The target is a bacterial protein containing an AraC/XylS-type helix-turn-helix domain. Its site is mostly helical, mixes nonpolar and charged side chains, and is bordered by loops. The binder is an antibody Fv. All structures and binding outcomes are computational predictions, and none has been measured in an assay.

Target sequence: MPMQHAVIGALPGGKLRRVMAYIQSNLHRELRLAELSAVVHMSPYHFARLFKRATGVSPYRFVVHRRMDASIALLTTSTSSISSIARAVGFKTASHFATTFRRLTGVTPSAYQAGRAGVANSRAATSSARHSA

Starting Fv: VH: DVQLQESGPSLVKPSQTLSLTCSVTGDSITRGIWSWIRKFPGNRLEYMGYVFNGGITIYNPSLKSRISITRDTSKNQYYLDLNSVTTEDTATYYCANMLKNYWGQGTLVTVSA VL: DIVLTQSPATLSVTPGNSVSLSCRASQSNFHKLHWYQQKSHESPRLLIKYALESVSGIPSRFSGSGSGTDFTLSINSVETEDFGMYFCQQKNFNHATFGGGTKLEIK

Numbering is sequential along each chain. Binder residues carry the prefix VH or VL, and unprefixed residues are the target's. At the start, VH lies against the regions around T76 and Q113, while VL spans L16, M20 and the helix bearing H65 and D69. Each variant is compared with the working design, the best sequence up to that point.

The first variant combines VH I56→L in CDR-H2 with VL N94→H in CDR-L3. The isoleucine rests on G115, and the asparagine has no stable contact. According to the structural model, the pair increases binding, and both substitutions are kept. The leucine still meets G115, the histidine grazes T105, and VL F93 reaches L104 as the pose shifts. These modest changes do not reveal which substitution matters.

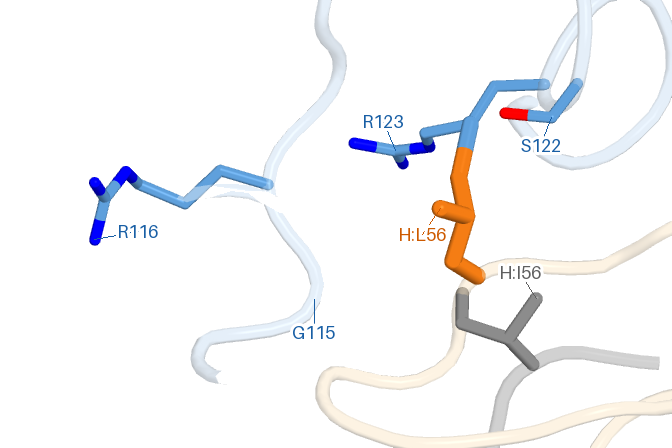
VH I56→L is shown with the old side chain in gray, the new one in orange, and target residues G115, R116, S122 and R123 in blue. Throughout, dashed lines are the polar contacts of just the one model drawn; the text counts only contacts that most of the models share.

VL H31→F replaces a CDR-L1 histidine that contacts M20, T55 and F62. Applied to the working design, it is predicted to favor binding and is carried forward. The phenylalanine keeps M20 and T55 and trades F62 for L16. A nonpolar ring probably suits this largely hydrophobic patch better than a polar imidazole.

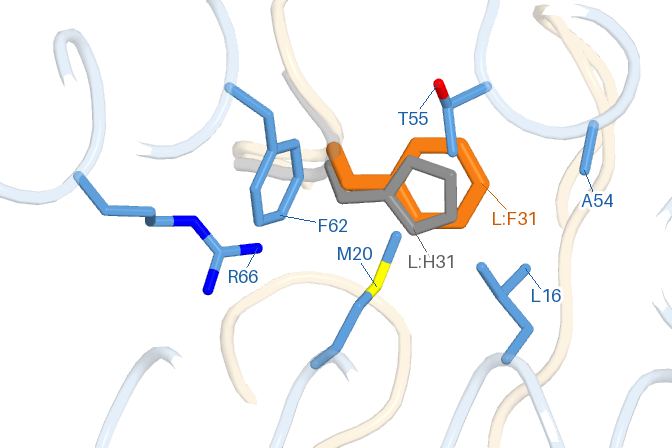
VL H31→F is shown among L16, M20, T55 and F62.

VH N53→T and VH G54→M alter neighboring CDR-H2 positions. The asparagine hydrogen-bonds to the backbone of T76 and Q113, while the glycine lightly brushes A114 and G115. The sequence containing both is predicted to bind far more loosely and is set aside. The threonine touches Q113 without either hydrogen bond, and the methionine lies against A114 and G115. Lost polar contacts, added bulk at the glycine, or both may be responsible.

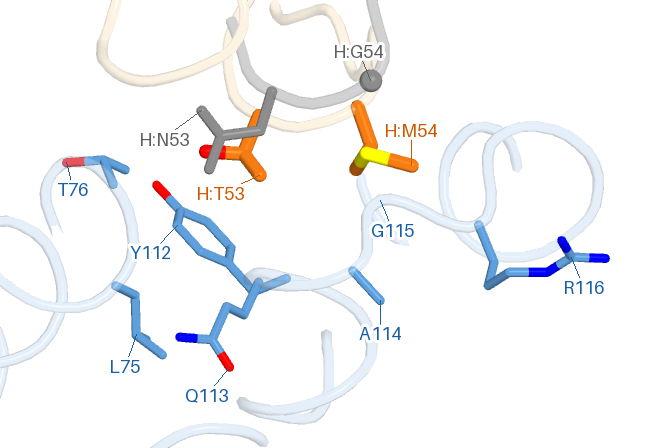
VH N53→T and VH G54→M are shown near T76, Q113, A114 and G115.

VL F30→H changes a ring lying against V57, R61 and H65, and the accompanying VL E53→R replaces a glutamate salt-bridged to R66. In the model, the pair appears to impair binding severely, and it is dropped. The histidine hydrogen-bonds to H65 and, through its backbone, to R66, but leaves R61. The arginine rests on Q24. The new bonds probably fail to offset the lost salt bridge and reduced nonpolar contact.

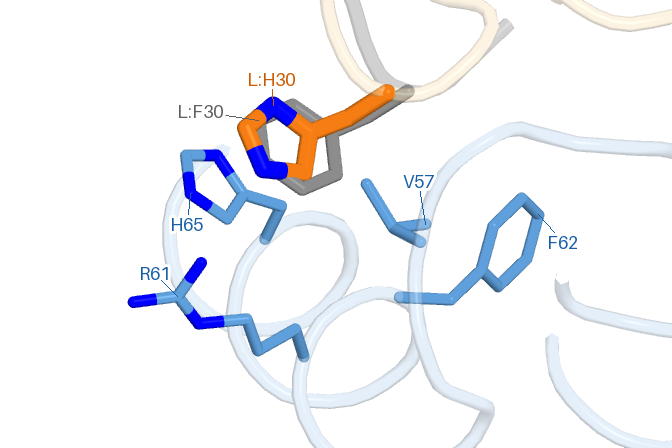
VL F30→H is shown with V57, R61, F62 and H65.

VL F30→W enlarges the same ring beside V57, R61 and H65. After this substitution, the binder is expected to show a loss in affinity relative to the working design, so phenylalanine stays. Tryptophan touches the same residues, and the contacts alone do not explain the loss. Its larger ring may fit less comfortably.

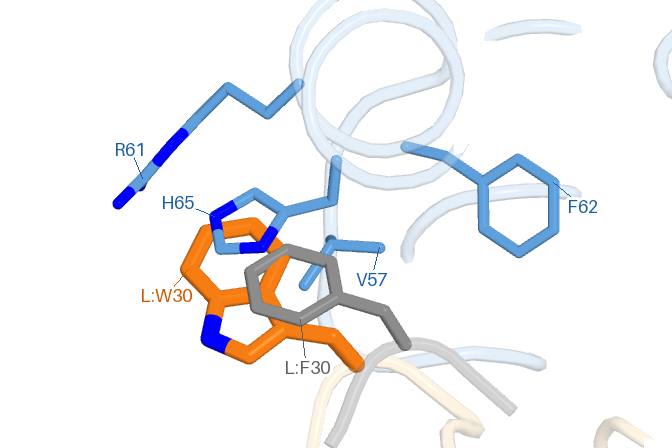
VL F30→W is shown beside V57, R61, F62 and H65.

VH N53→S is paired with VH L99→T in CDR-H3. The asparagine bridges the backbone of T76 and Q113, and the leucine contacts A73. According to the structural model, the combination greatly decreases binding, and it is not retained. Serine bonds only to T76, threonine finds no lasting partner, and VH R31 loses its bond to the S78 backbone. Both new side chains may be too short to do the work of the old ones.

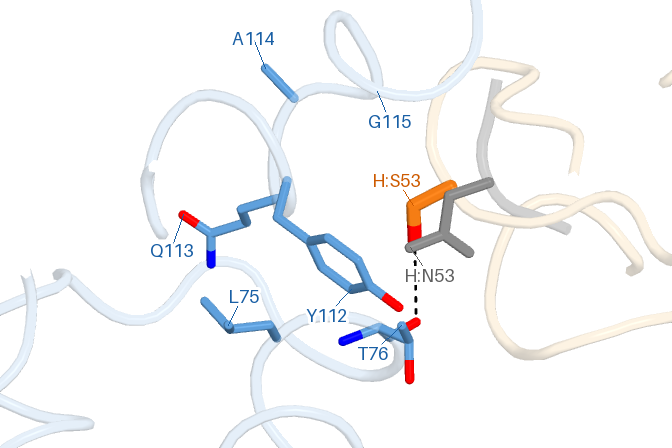
VH N53→S is shown near L75, T76, Y112 and Q113.

VH G54→N adds a side chain where glycine only skims A114 and G115. Applied to the working design, it is computed to disfavor binding strongly and is discarded. The asparagine contacts both residues and hydrogen-bonds to the backbone of Y112 and Q113. However, VH R31 loses its bond to S78, VH N53 loses its bond to Q113, and VH L99 leaves A73. Making room for a side chain here probably displaces VH, which would also fit the earlier methionine variant.

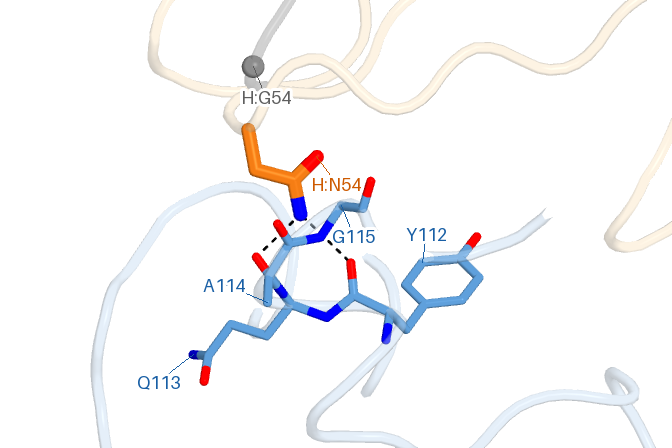
VH G54→N is shown with Y112, Q113, A114 and G115.

VL F31→H and VL L52→T affect residues that share L16 and M20. The phenylalanine also meets T55, while the CDR-L2 leucine touches R17 and bonds to it through its own backbone. The sequence containing both is predicted to bind much more loosely, and the working design stands. Histidine contacts M20 and F62, and threonine scarcely reaches R17. Hydrogen bonds from VL G64 to R17 and VH N53 to T76 disappear, although VL S67 gains one to A54. The earlier comparison at VL 31 suggests that restoring histidine accounts for some of the loss, and the shorter threonine may uncover more of the hydrophobic patch.

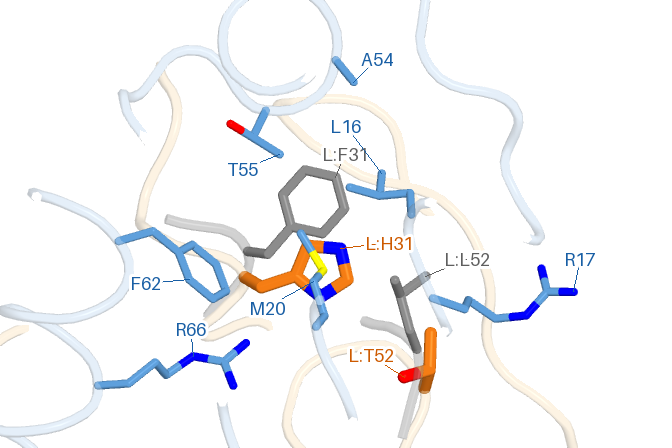
VL F31→H and VL L52→T are shown around L16, R17, M20, T55 and F62.

VH I33→S replaces a CDR-H1 isoleucine seated against T76. In the model, this appears to impair binding, so isoleucine is retained. Serine makes only glancing contact with T76, suggesting that the position needs enough nonpolar bulk to reach it.

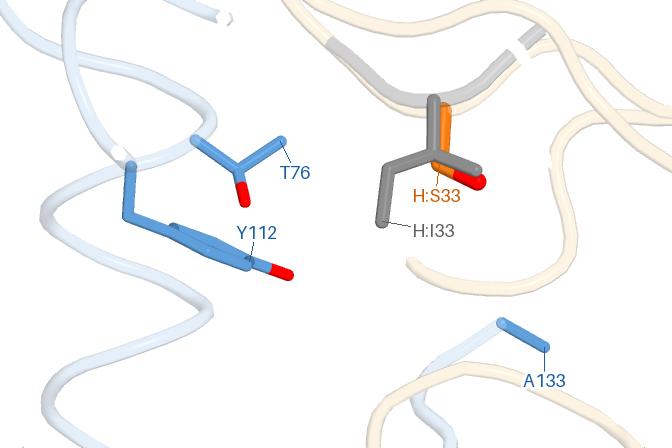
VH I33→S is shown with T76, Y112 and A133.

VL L52→M exchanges the leucine on L16, R17 and M20 for a more flexible side chain. After this substitution, the binder is expected to show roughly the same affinity as the working design, which remains unchanged. Methionine preserves those contacts and the backbone hydrogen bond to R17. Either hydrophobic side chain seems able to cover this surface.

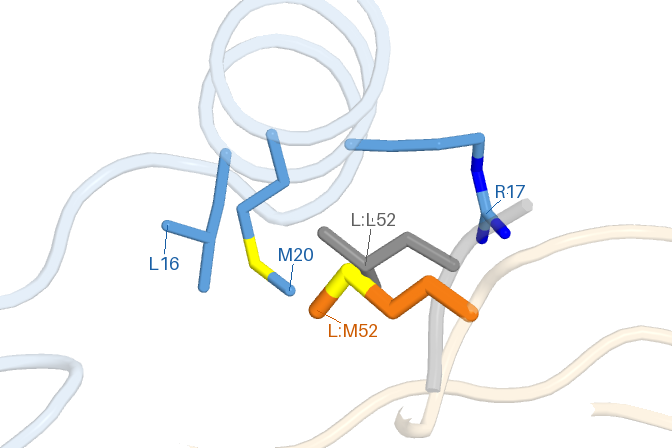
VL L52→M is shown beside L16, R17 and M20.

VH L99→Q is combined with VL F93→P. The leucine touches A73, and the phenylalanine contacts M68, I72, L104 and T105. According to the structural model, the pair leaves binding essentially unaffected, and it is not adopted. Glutamine hydrogen-bonds to T76, proline makes no persistent contact, and VH R31 loses its bond to S78. The new bond may compensate, or the ring may contribute less than its contacts suggest.

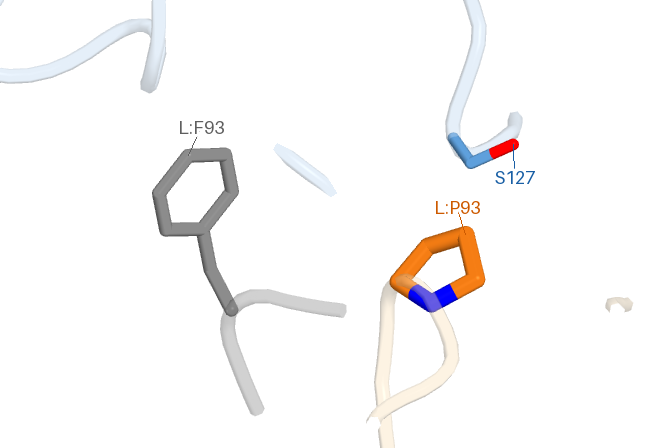
VL F93→P is shown near S127, with the old binder superimposed on the new pose.

VH I33→V and VH N53→R change residues that both contact T76, with the asparagine bonded to the backbone of T76 and Q113. Applied to the working design, the pair is predicted to disfavor binding and is rejected. Valine still reaches T76, while arginine bonds to the backbone of S78 and Q113 and touches T79. VH R31 loses its S78 bond, and VH L99 leaves A73. The long arginine may displace its neighbors, though the smaller valine could also contribute.

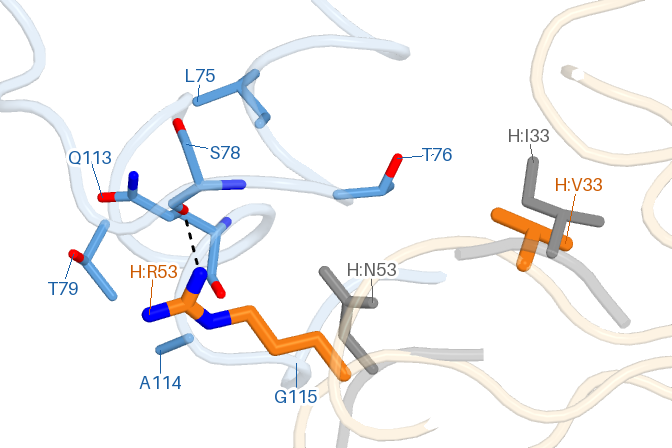
VH N53→R and VH I33→V are shown near T76, S78, T79 and Q113.

VL F30→N and VL F93→V remove aromatic rings, the former from V57, R61 and H65 and the latter from M68, I72, L104 and T105. The sequence containing both is predicted to bind far more loosely and is not kept. Asparagine retains V57 and H65 but loses R61, and valine meets I72 and Y112. Since the proline variant tolerates removal of VL F93, the change at VL 30 is the likelier cause, although it is not isolated here.

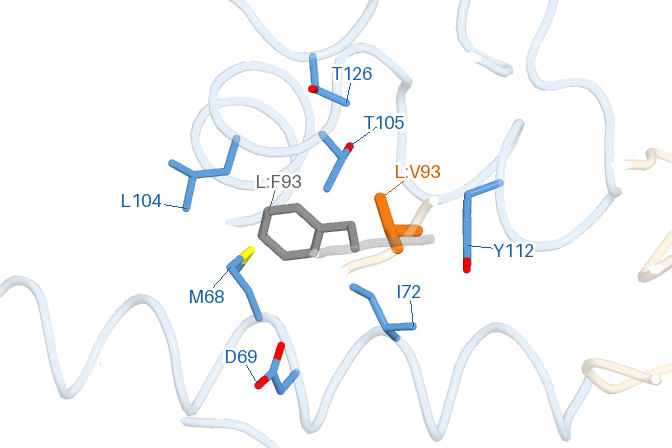
VL F93→V is shown among M68, I72, L104, T105 and Y112.

VH N101→D in CDR-H3 accompanies VL K32→R in CDR-L1. The asparagine has no stable target contact, and the lysine forms a salt bridge with D69. In the model, the pair appears to improve binding, and both substitutions are kept. Arginine preserves the salt bridge and adds packing and a hydrogen bond to H65. The aspartate finds no steady partner, and VL F93 leaves M68 and L104. The broad guanidinium group may span H65 and D69 more readily than lysine does, but an indirect effect of the aspartate cannot be excluded.

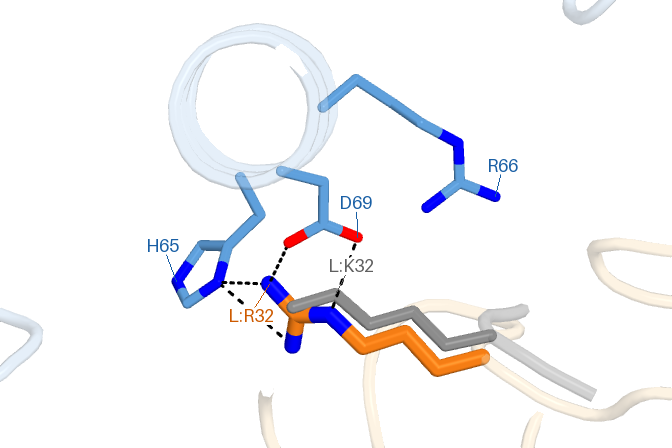
VL K32→R is shown with H65, R66 and D69.

The best design overall carries VH I56→L, VH N101→D, VL H31→F, VL K32→R and VL N94→H. It is predicted to bind far better than the starting Fv, and its interface is modelled with confidence.

Final Fv: VH: DVQLQESGPSLVKPSQTLSLTCSVTGDSITRGIWSWIRKFPGNRLEYMGYVFNGGLTIYNPSLKSRISITRDTSKNQYYLDLNSVTTEDTATYYCANMLKDYWGQGTLVTVSA VL: DIVLTQSPATLSVTPGNSVSLSCRASQSNFFRLHWYQQKSHESPRLLIKYALESVSGIPSRFSGSGSGTDFTLSINSVETEDFGMYFCQQKNFHHATFGGGTKLEIK

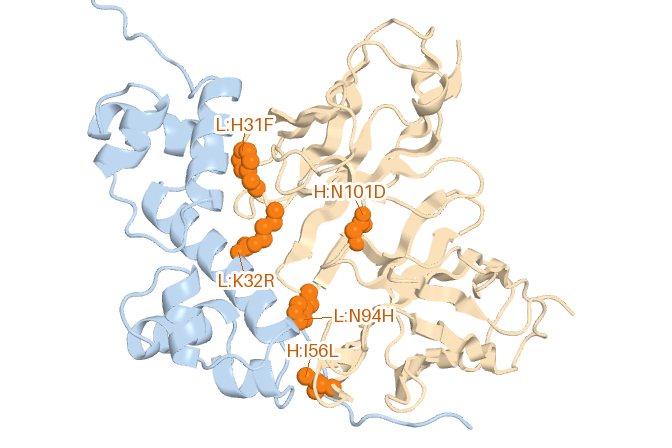
The whole final complex is shown with the target in pale blue, the binder in pale orange, and side chains that differ from the start as orange spheres.

On VL, the predictions favor hydrophobic cover for L16 and M20, supplied by phenylalanine at VL 31 and leucine or methionine at VL 52. They prefer phenylalanine at VL 30 against V57, R61 and H65, and a positive side chain at VL 32 facing D69, with arginine favored when paired with VH D101. VH L56 and VL H94 are likewise supported only as a pair.

On VH, they favor a close fit around T76 and Q113: asparagine at VH 53 bonding to the target backbone alongside VH R31, a nonpolar side chain such as isoleucine at VH 33, and glycine at VH 54. They argue against small polar residues at VH 33 and, less directly, at VL 52 and VH 99, against a larger ring at VL 30, and possibly against charge reversal at VL 53. Because the pose shifts in every variant, a new hydrogen bond is best weighed against the contacts it may cost elsewhere.